User: The target is GNAT10, the chloroplastic GCN5-related N-acetyltransferase 10 of Arabidopsis thaliana.

Its sequence: CASTESLTSLTQNNAAEIELKYLVSQHGWDVRRLNRDDEDEIRRVSLVQAEAFHIPLALFDDFFFMFFQAEVLSALLYKLKNSPPDRYACLVAEQTSETETLSSSSVVGVVDVTAQTESSVLRYFPGVEEYLYVSGLAVSKSQRRKKMASTLLKACDVLCYLWGFKLLALRAYEDDAAARNLYSNAGYSVVETDPLWTSTWIGRKRRVLMSKRFS

The starting design, an 86-residue minibinder: DPEARELAWEALELMNEGEFEEALEILDEAIKINPENAKAYLRKGLVLALMGRHDEAVRAFERAVEVAPTDPLAKLALEIAKEALE

Structure prediction before any mutation:
Amino acid sequence: CASTESLTSLTQNNAAEIELKYLVSQHGWDVRRLNRDDEDEIRRVSLVQAEAFHIPLALFDDFFFMFFQAEVLSALLYKLKNSPPDRYACLVAEQTSETETLSSSSVVGVVDVTAQTESSVLRYFPGVEEYLYVSGLAVSKSQRRKKMASTLLKACDVLCYLWGFKLLALRAYEDDAAARNLYSNAGYSVVETDPLWTSTWIGRKRRVLMSKRFS
Amino acid sequence: DPEARELAWEALELMNEGEFEEALEILDEAIKINPENAKAYLRKGLVLALMGRHDEAVRAFERAVEVAPTDPLAKLALEIAKEALE
């Protein structure tokens, strides 16, 4: 029988090596982990993240966007500094290049993957003690968005396998059919809609929990 | 204050994911624990402004200025939110 020590050592080495390599290459998109030593890339990622959730305002939009981007950058830096490398990853997408141009400006899509143990999810999965939460999926408006997003989600599958998790989870707004179709096509299924009155009568949008299970 | 820092981190994560309503809930919890937390009021005002809820954003920024009267970001955010409200 295989040694537990040997398997543990191999797993640790693979996690470090995966940080430096492309996880998925398909449909003209390459997905890898964010290079935490590249300050320009970190700033570019924060811009991609901030732009994806930016709701244009009629006036003073530049101030609130800049303020928001600064907060997004702060959160990203905090997670990079304080998270173990096998419990958090910021995944970045860039266009496959025939000329091998190395530029942080090439990053046009991102997604976060975080190990979690929230009871609001685990109560639906007896026997599961932790899962990977997919969040912050953001793709630049100037690129082919569905193929890039699907490639990012496939990279989440790869991390799930490599880190030894059996469950991926995410939330999508109930009224966002495009996002729900994207996740469904990626193999996610709706788990439960919070049926209650948590904020629907005051204008708060409801989200659905979706999951993807691995054997 | 480790409890307040944990909540601030959770709120930042939710903001980064575009989950603004959940971020507001966490920020309100952080304020309940420490009503002198100017950063929590600033973040609350920011999220509300991004959602277009400008009258609520003004009130949050007013609280930020009350808590941190010398903070130039709090003062600027308040003035800009008031102009957006008209």

What is the site like?

Expert: All structures and binding outcomes here are computed predictions, not measurements. The target presents a helical patch of Phe63, Phe64, Phe67 and Phe68, with Phe60 on an adjoining loop, and the binder covers it mainly with hydrophobic side chains from helices 3 to 5. Binder helix 1 lies along target Glu71, Ala75 and Lys79, while binder glutamates pair with target Arg204 and Arg207.

User: Call the best design so far the incumbent, and build each mutant on it. Tell me what N16M does to affinity.

Expert: It raises predicted affinity, so this mutant becomes the incumbent. In binder helix 1, Asn16 only grazes target Gln49, Phe53 and Val72, whereas methionine settles against Phe53 and Val72. A longer, nonpolar side chain plausibly suits those hydrophobic neighbours.

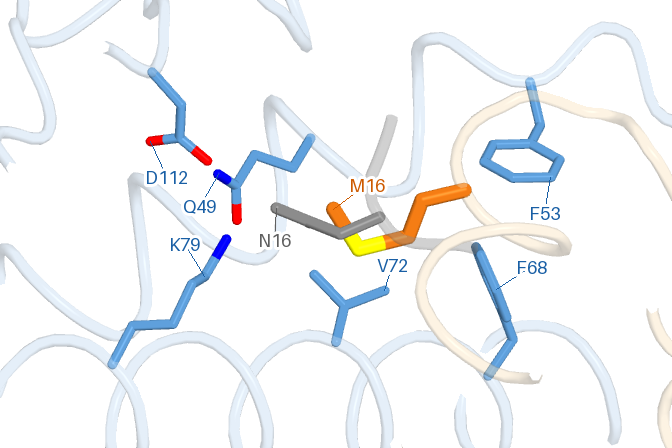
N16M, with the old side chain gray, the new one orange, and target residues including Gln49, Phe53 and Val72 blue. Dashes in these pictures mark polar contacts in a single prediction; only those that persist from model to model count as bonds in the text.

User: Where does E83L stand relative to the incumbent?

Expert: Behind it in predicted binding, so Glu83 stays. This helix 5 glutamate has no steady partner in the incumbent, and leucine reaches target Phe60. Elsewhere some contacts form, but binder Trp9 loses target Ser74 and Ala75, and binder Leu46 loses target Phe64. Those losses may outweigh the added hydrophobic contact.

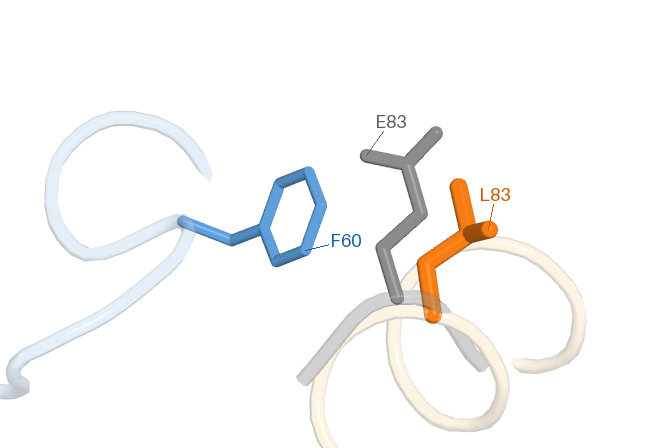
E83L beside target Phe60.

User: Tell me plainly whether M16Q helps or harms binding.

Expert: Neither, really, in the prediction, and Met16 remains. Glutamine keeps the contact with target Val72 but gives up Phe53, which suggests that touching Phe53 from here is not essential.

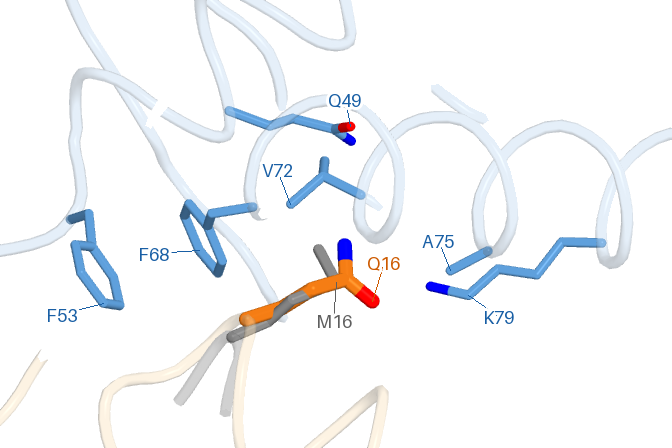
M16Q among target Phe53, Val72 and Ala75.

User: Is A8Y/M16S an improvement over the incumbent?

Expert: No, its computed binding is on par, and it is not adopted. Binder position 8 has no lasting target contact as alanine or tyrosine. Ser16 loses target Phe53 but still meets Val72, so a small polar residue appears tolerable there.

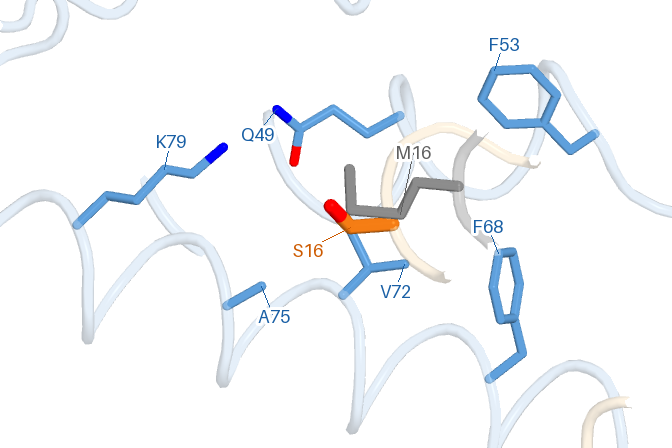
The M16S replacement near target Phe53 and Val72.

User: If M16S/E17M were adopted, would it be worth keeping?

Expert: Yes, predicted binding improves slightly, and both replacements carry forward. Ser16 again keeps target Val72 without Phe53. Binder Glu17 has a backbone hydrogen bond to target Tyr173 and a salt bridge with Arg207, while Met17 merely brushes target Phe53 and Ser135. Binder Phe20 gains target Phe68, but the contacts do not clearly explain the improvement.

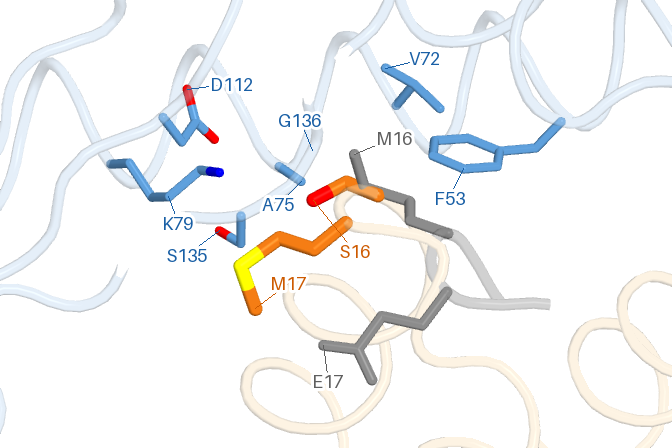
M16S/E17M with target Phe53, Val72 and Ser135.

User: What does M17L do to affinity?

Expert: It raises modelled affinity, giving a new incumbent. Where methionine makes only glancing contact, leucine rests against target Asp112, Ser135 and Gly136. Its branched, less flexible side chain may fit this surface more snugly, even though the surface is fairly polar.

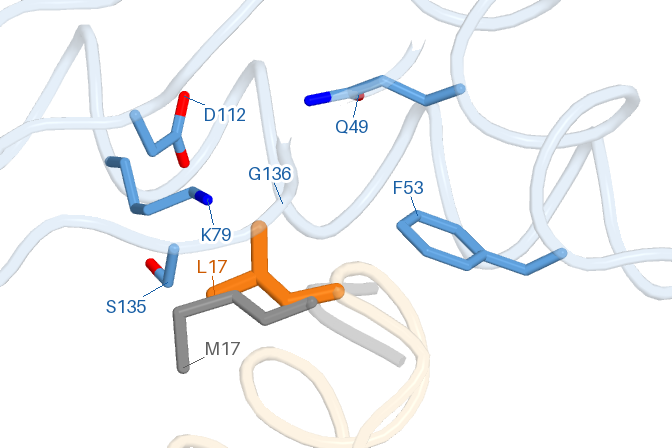
M17L with target Asp112, Ser135 and Gly136.

User: Where does L17E/L46I stand against the incumbent?

Expert: Far behind in predicted binding, so it is dropped. Glu17 hydrogen-bonds to target Ser135 but brings its negative charge close to Asp112. In binder helix 3, Ile46 touches target Phe64, Phe67 and Phe68, just as leucine does. Charge repulsion could hurt, as could isoleucine's branching next to the helix backbone, and this mutant cannot separate the two.

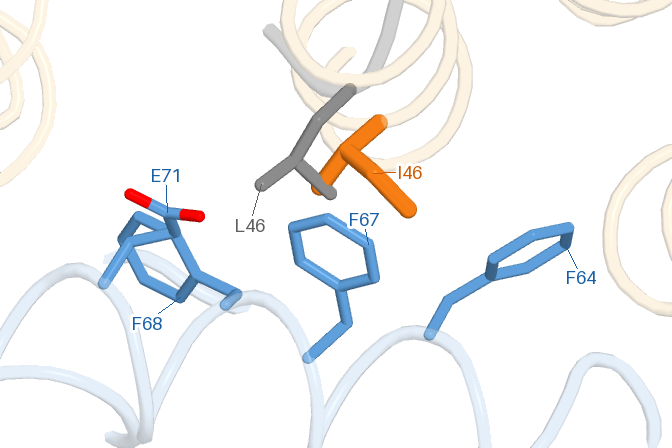
The L46I replacement against target Phe64, Phe67 and Phe68.

User: Does L17E/E22L help or harm?

Expert: Neither, by the prediction, and the incumbent holds. Glu17 again bonds to target Ser135 near Asp112. In binder helix 2, Glu22's salt bridge with target Arg207 gives way to a leucine that skims Arg204 and Arg207. Since Glu17 is tolerated here, L46I looks the likelier cause of the previous large drop, although it is not tested alone.

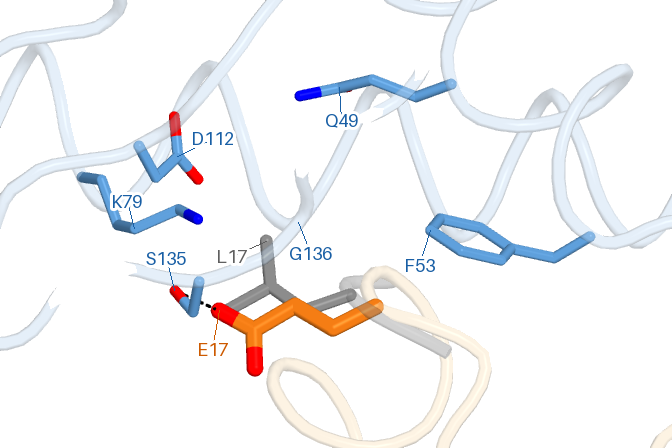
The L17E replacement near target Asp112, Ser135 and Gly136.

User: Is L12R/M15N an improvement?

Expert: No, it is a large step backward in predicted binding and is discarded. In the incumbent, binder Leu12 lies against target Glu71, Ser74 and Ala75, and binder Met15 against Glu71. The mutant cannot be placed reliably on the target, so its contacts are unknown. Helix 1 probably needs a nonpolar face here, though neither replacement can be blamed individually.

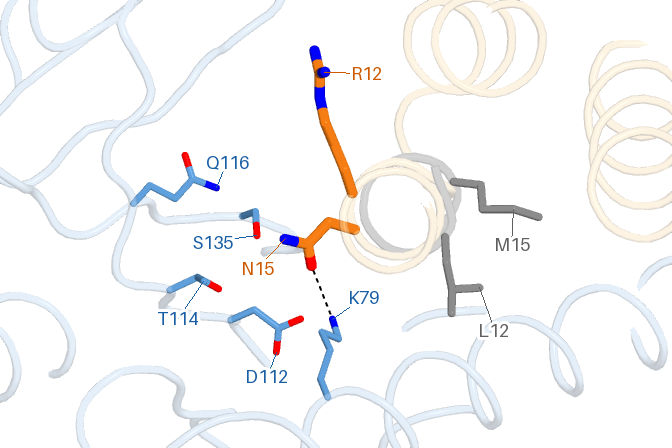
L12R/M15N, with the old binder overlaid on the new pose, near target Lys79, Asp112, Thr114 and Gln116.

User: Would L17E/F20Y be worth keeping?

Expert: Yes, computed binding improves slightly, and it becomes the incumbent. Glu17 keeps contact with target Ser135 and Gly136 and adds a hydrogen bond to Ser135, despite the nearby Asp112. In helix 2, binder Phe20 leans on target Phe68, whereas Tyr20 meets Ile55 and hydrogen-bonds to the backbone of Phe53. The new bonds may offset the repulsion, as may fresh contacts from binder Phe61 to target Phe67 and binder Ala84 to target Phe60.

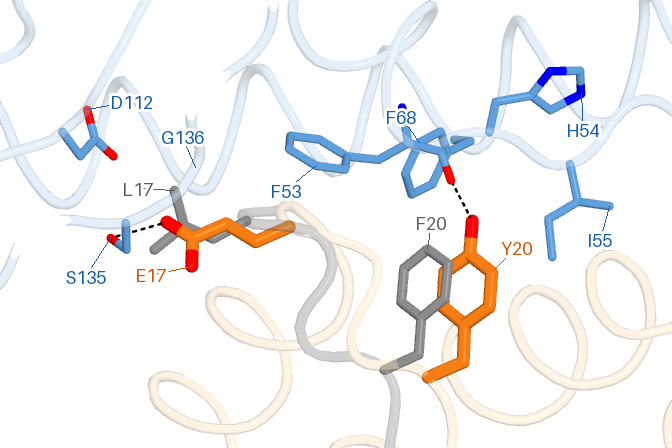
L17E/F20Y with target Phe53, Ile55, Asp112 and Ser135.

User: Tell me what Y20F/K44L does to affinity.

Expert: It lowers predicted affinity slightly, so neither replacement stays. Without the hydroxyl, binder residue 20 loses its bond to target Phe53 and shifts from Ile55 back to Phe68. Binder position 44, in helix 3, has no steady target contact either way. The cost could come from the lost bond or from an effect of Leu44 within the binder.

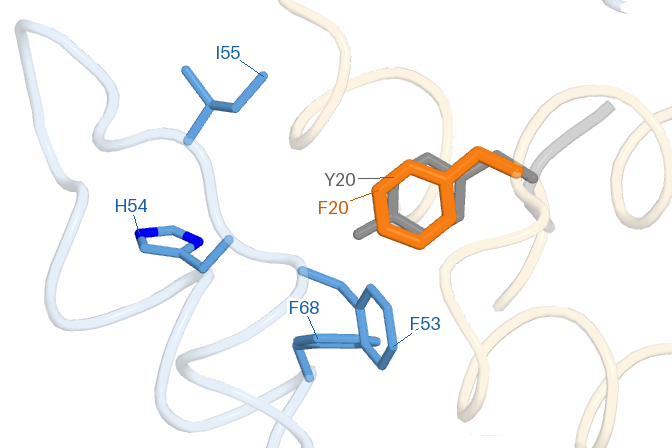
The Y20F replacement among target Phe53, Ile55 and Phe68.

User: And where does Y20F/E21L stand?

Expert: Level with the incumbent in modelled binding, so nothing changes. Phe20 makes the same shift to target Phe68, and Leu21 touches target Arg204 as Glu21 does. Binder Trp9 and Glu25 gain hydrogen bonds to target Tyr78 and Ser199 respectively, while binder Glu19 loses its bond to target Tyr173. The hydroxyl at position 20 seems dispensable in this setting.

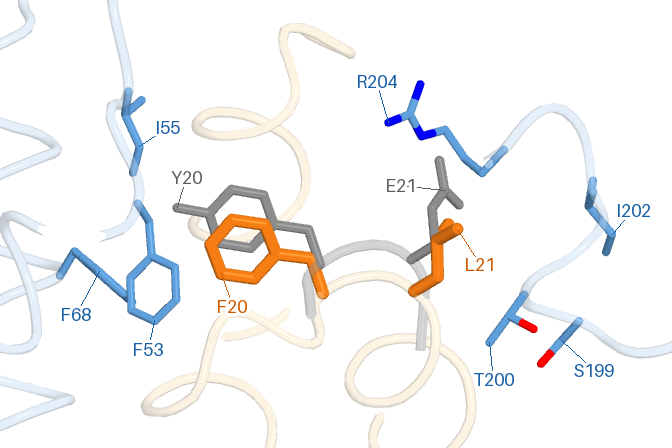
Y20F/E21L with target Phe53, Ile55, Phe68 and Arg204.

User: Plainly, does M15I help or harm?

Expert: It harms predicted binding, and Met15 is retained. Methionine lies against target Glu71, while isoleucine meets Phe68 instead, and binder Glu17 loses its close fit against target Ser135 and Gly136. Branching beside the backbone may disturb how helix 1 sits.

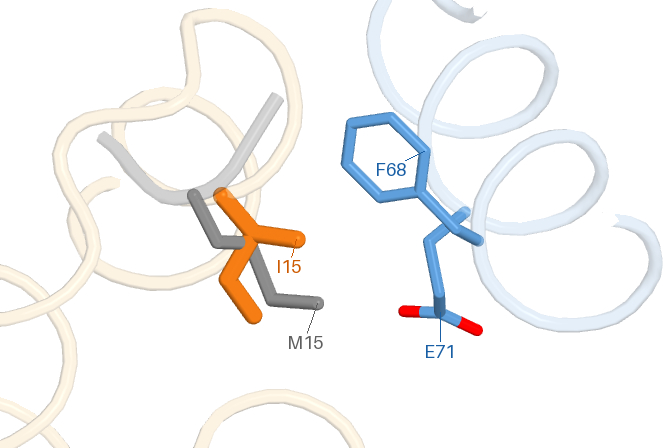
M15I beside target Phe68 and Glu71.

User: Is E21W/L50M an improvement over the incumbent?

Expert: Yes, a predicted improvement, and both carry forward. Glu21 touches only target Arg204, but tryptophan spreads across Tyr173, Gly203, Arg204 and Lys205. In helix 3, Met50 keeps leucine's contact with target Phe68 and adds His54. Binder Glu22 also gains a hydrogen bond to target Tyr173. Both new side chains reach more of the target's loops, so either or both may contribute.

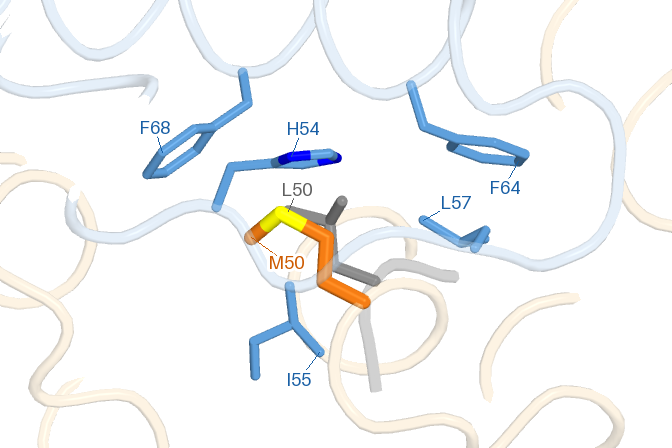
The L50M replacement near target His54 and Phe68.

User: If E13L were adopted, would it be worth keeping?

Expert: Not especially; expected binding hardly changes, so Glu13 stays. This helix 1 glutamate only grazes target Lys79 and Ser135, while leucine sits against Ala75 and Lys79. The contacts do not explain why the closer fit brings no benefit.

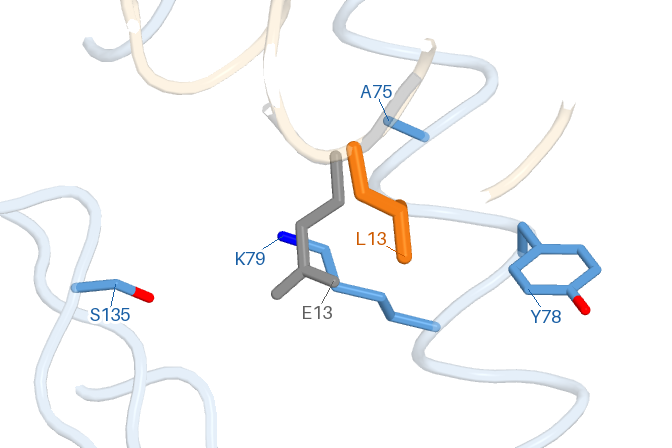
E13L with target Ala75, Lys79 and Ser135.

User: What does E6A/Y20F do to affinity?

Expert: It leaves predicted affinity about unchanged, and the incumbent stands. Binder position 6 has no steady partner before or after. Phe20 again trades target Phe53 and Ile55 for Phe68. Binder Trp21 gains target Trp201 while binder Glu22 loses its bond to target Tyr173, so gains and losses may cancel.

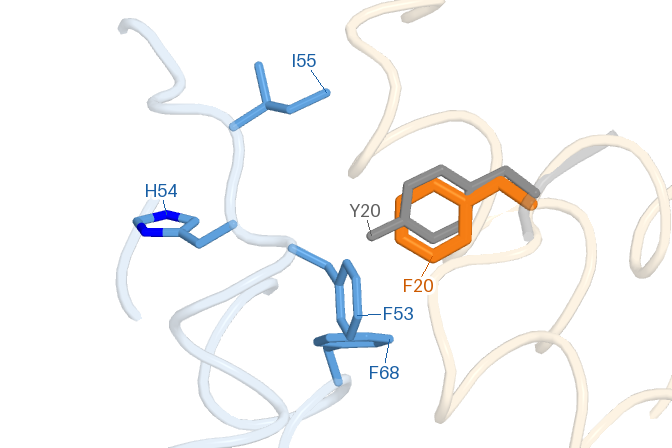
The Y20F replacement with target Phe53, His54, Ile55 and Phe68.

User: Where does M15L/Y20F/A84L stand relative to the incumbent?

Expert: Ahead in predicted binding, and all three are kept. Binder residue 15 moves from target Glu71 to Phe68, as it does with isoleucine, but leucine branches farther from the backbone and suits a helix better. Phe20 gives up the hydrogen bond yet touches both target Ile55 and Phe68. In helix 5, Ala84 reaches only target Phe60, whereas leucine nestles among Leu57, Leu59, Phe60 and Phe64. Filling that hydrophobic corner is a plausible source of the gain, though no mutant isolates it.

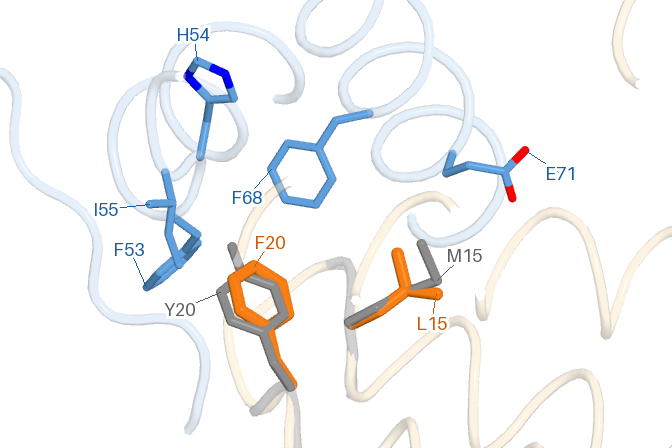
The M15L/Y20F replacements with target Ile55, Phe68 and Glu71.

User: Which design is best overall?

Expert: That last mutant, which is predicted to bind far better than the start. It carries M15L/N16S/E21W/L50M/A84L, with positions 17 and 20 back at their original residues.

Its sequence: DPEARELAWEALELLSEGEFWEALEILDEAIKINPENAKAYLRKGLVLAMMGRHDEAVRAFERAVEVAPTDPLAKLALEIAKELLE

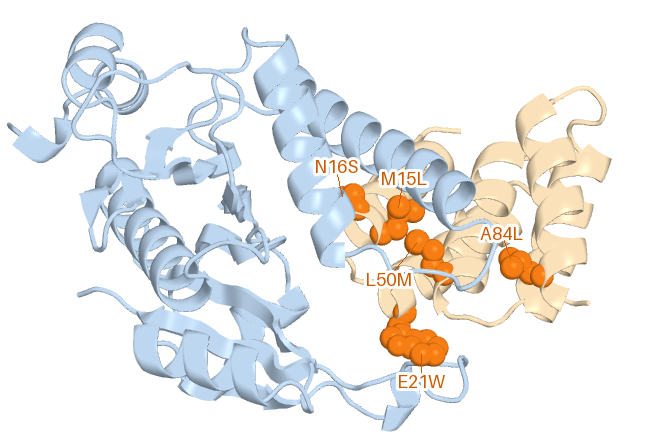
The whole final complex, with the target pale blue, the binder pale orange, and side chains that differ from the start as orange spheres.

User: What does this target want from a binder?

Expert: The predictions favor broad hydrophobic cover of the target's phenylalanine patch, supplied by binder Leu42, Leu46, Phe61, Leu73 and Ile80. The best design extends that cover to the neighbouring loop with Met50 and Leu84. On binder helix 1, they favor nonpolar Leu12 and leucine or methionine at 15. Position 16 accepts methionine, glutamine or serine against target Val72, and position 17 takes leucine or glutamate beside target Ser135.

On binder helix 2, the favored designs have phenylalanine or tyrosine at 20 and a broad tryptophan at 21 against target Tyr173 and the loop around Arg204, with nearby glutamates pairing with target Arg204 and Arg207. Binder Arg43 likewise pairs with target Glu71.

The predictions argue against making binder positions 12 and 15 polar together, against isoleucine at 15 and probably at 46, and against leucine at 83. An added hydrophobic contact is not enough by itself, and is best judged alongside what happens to the rest of the interface.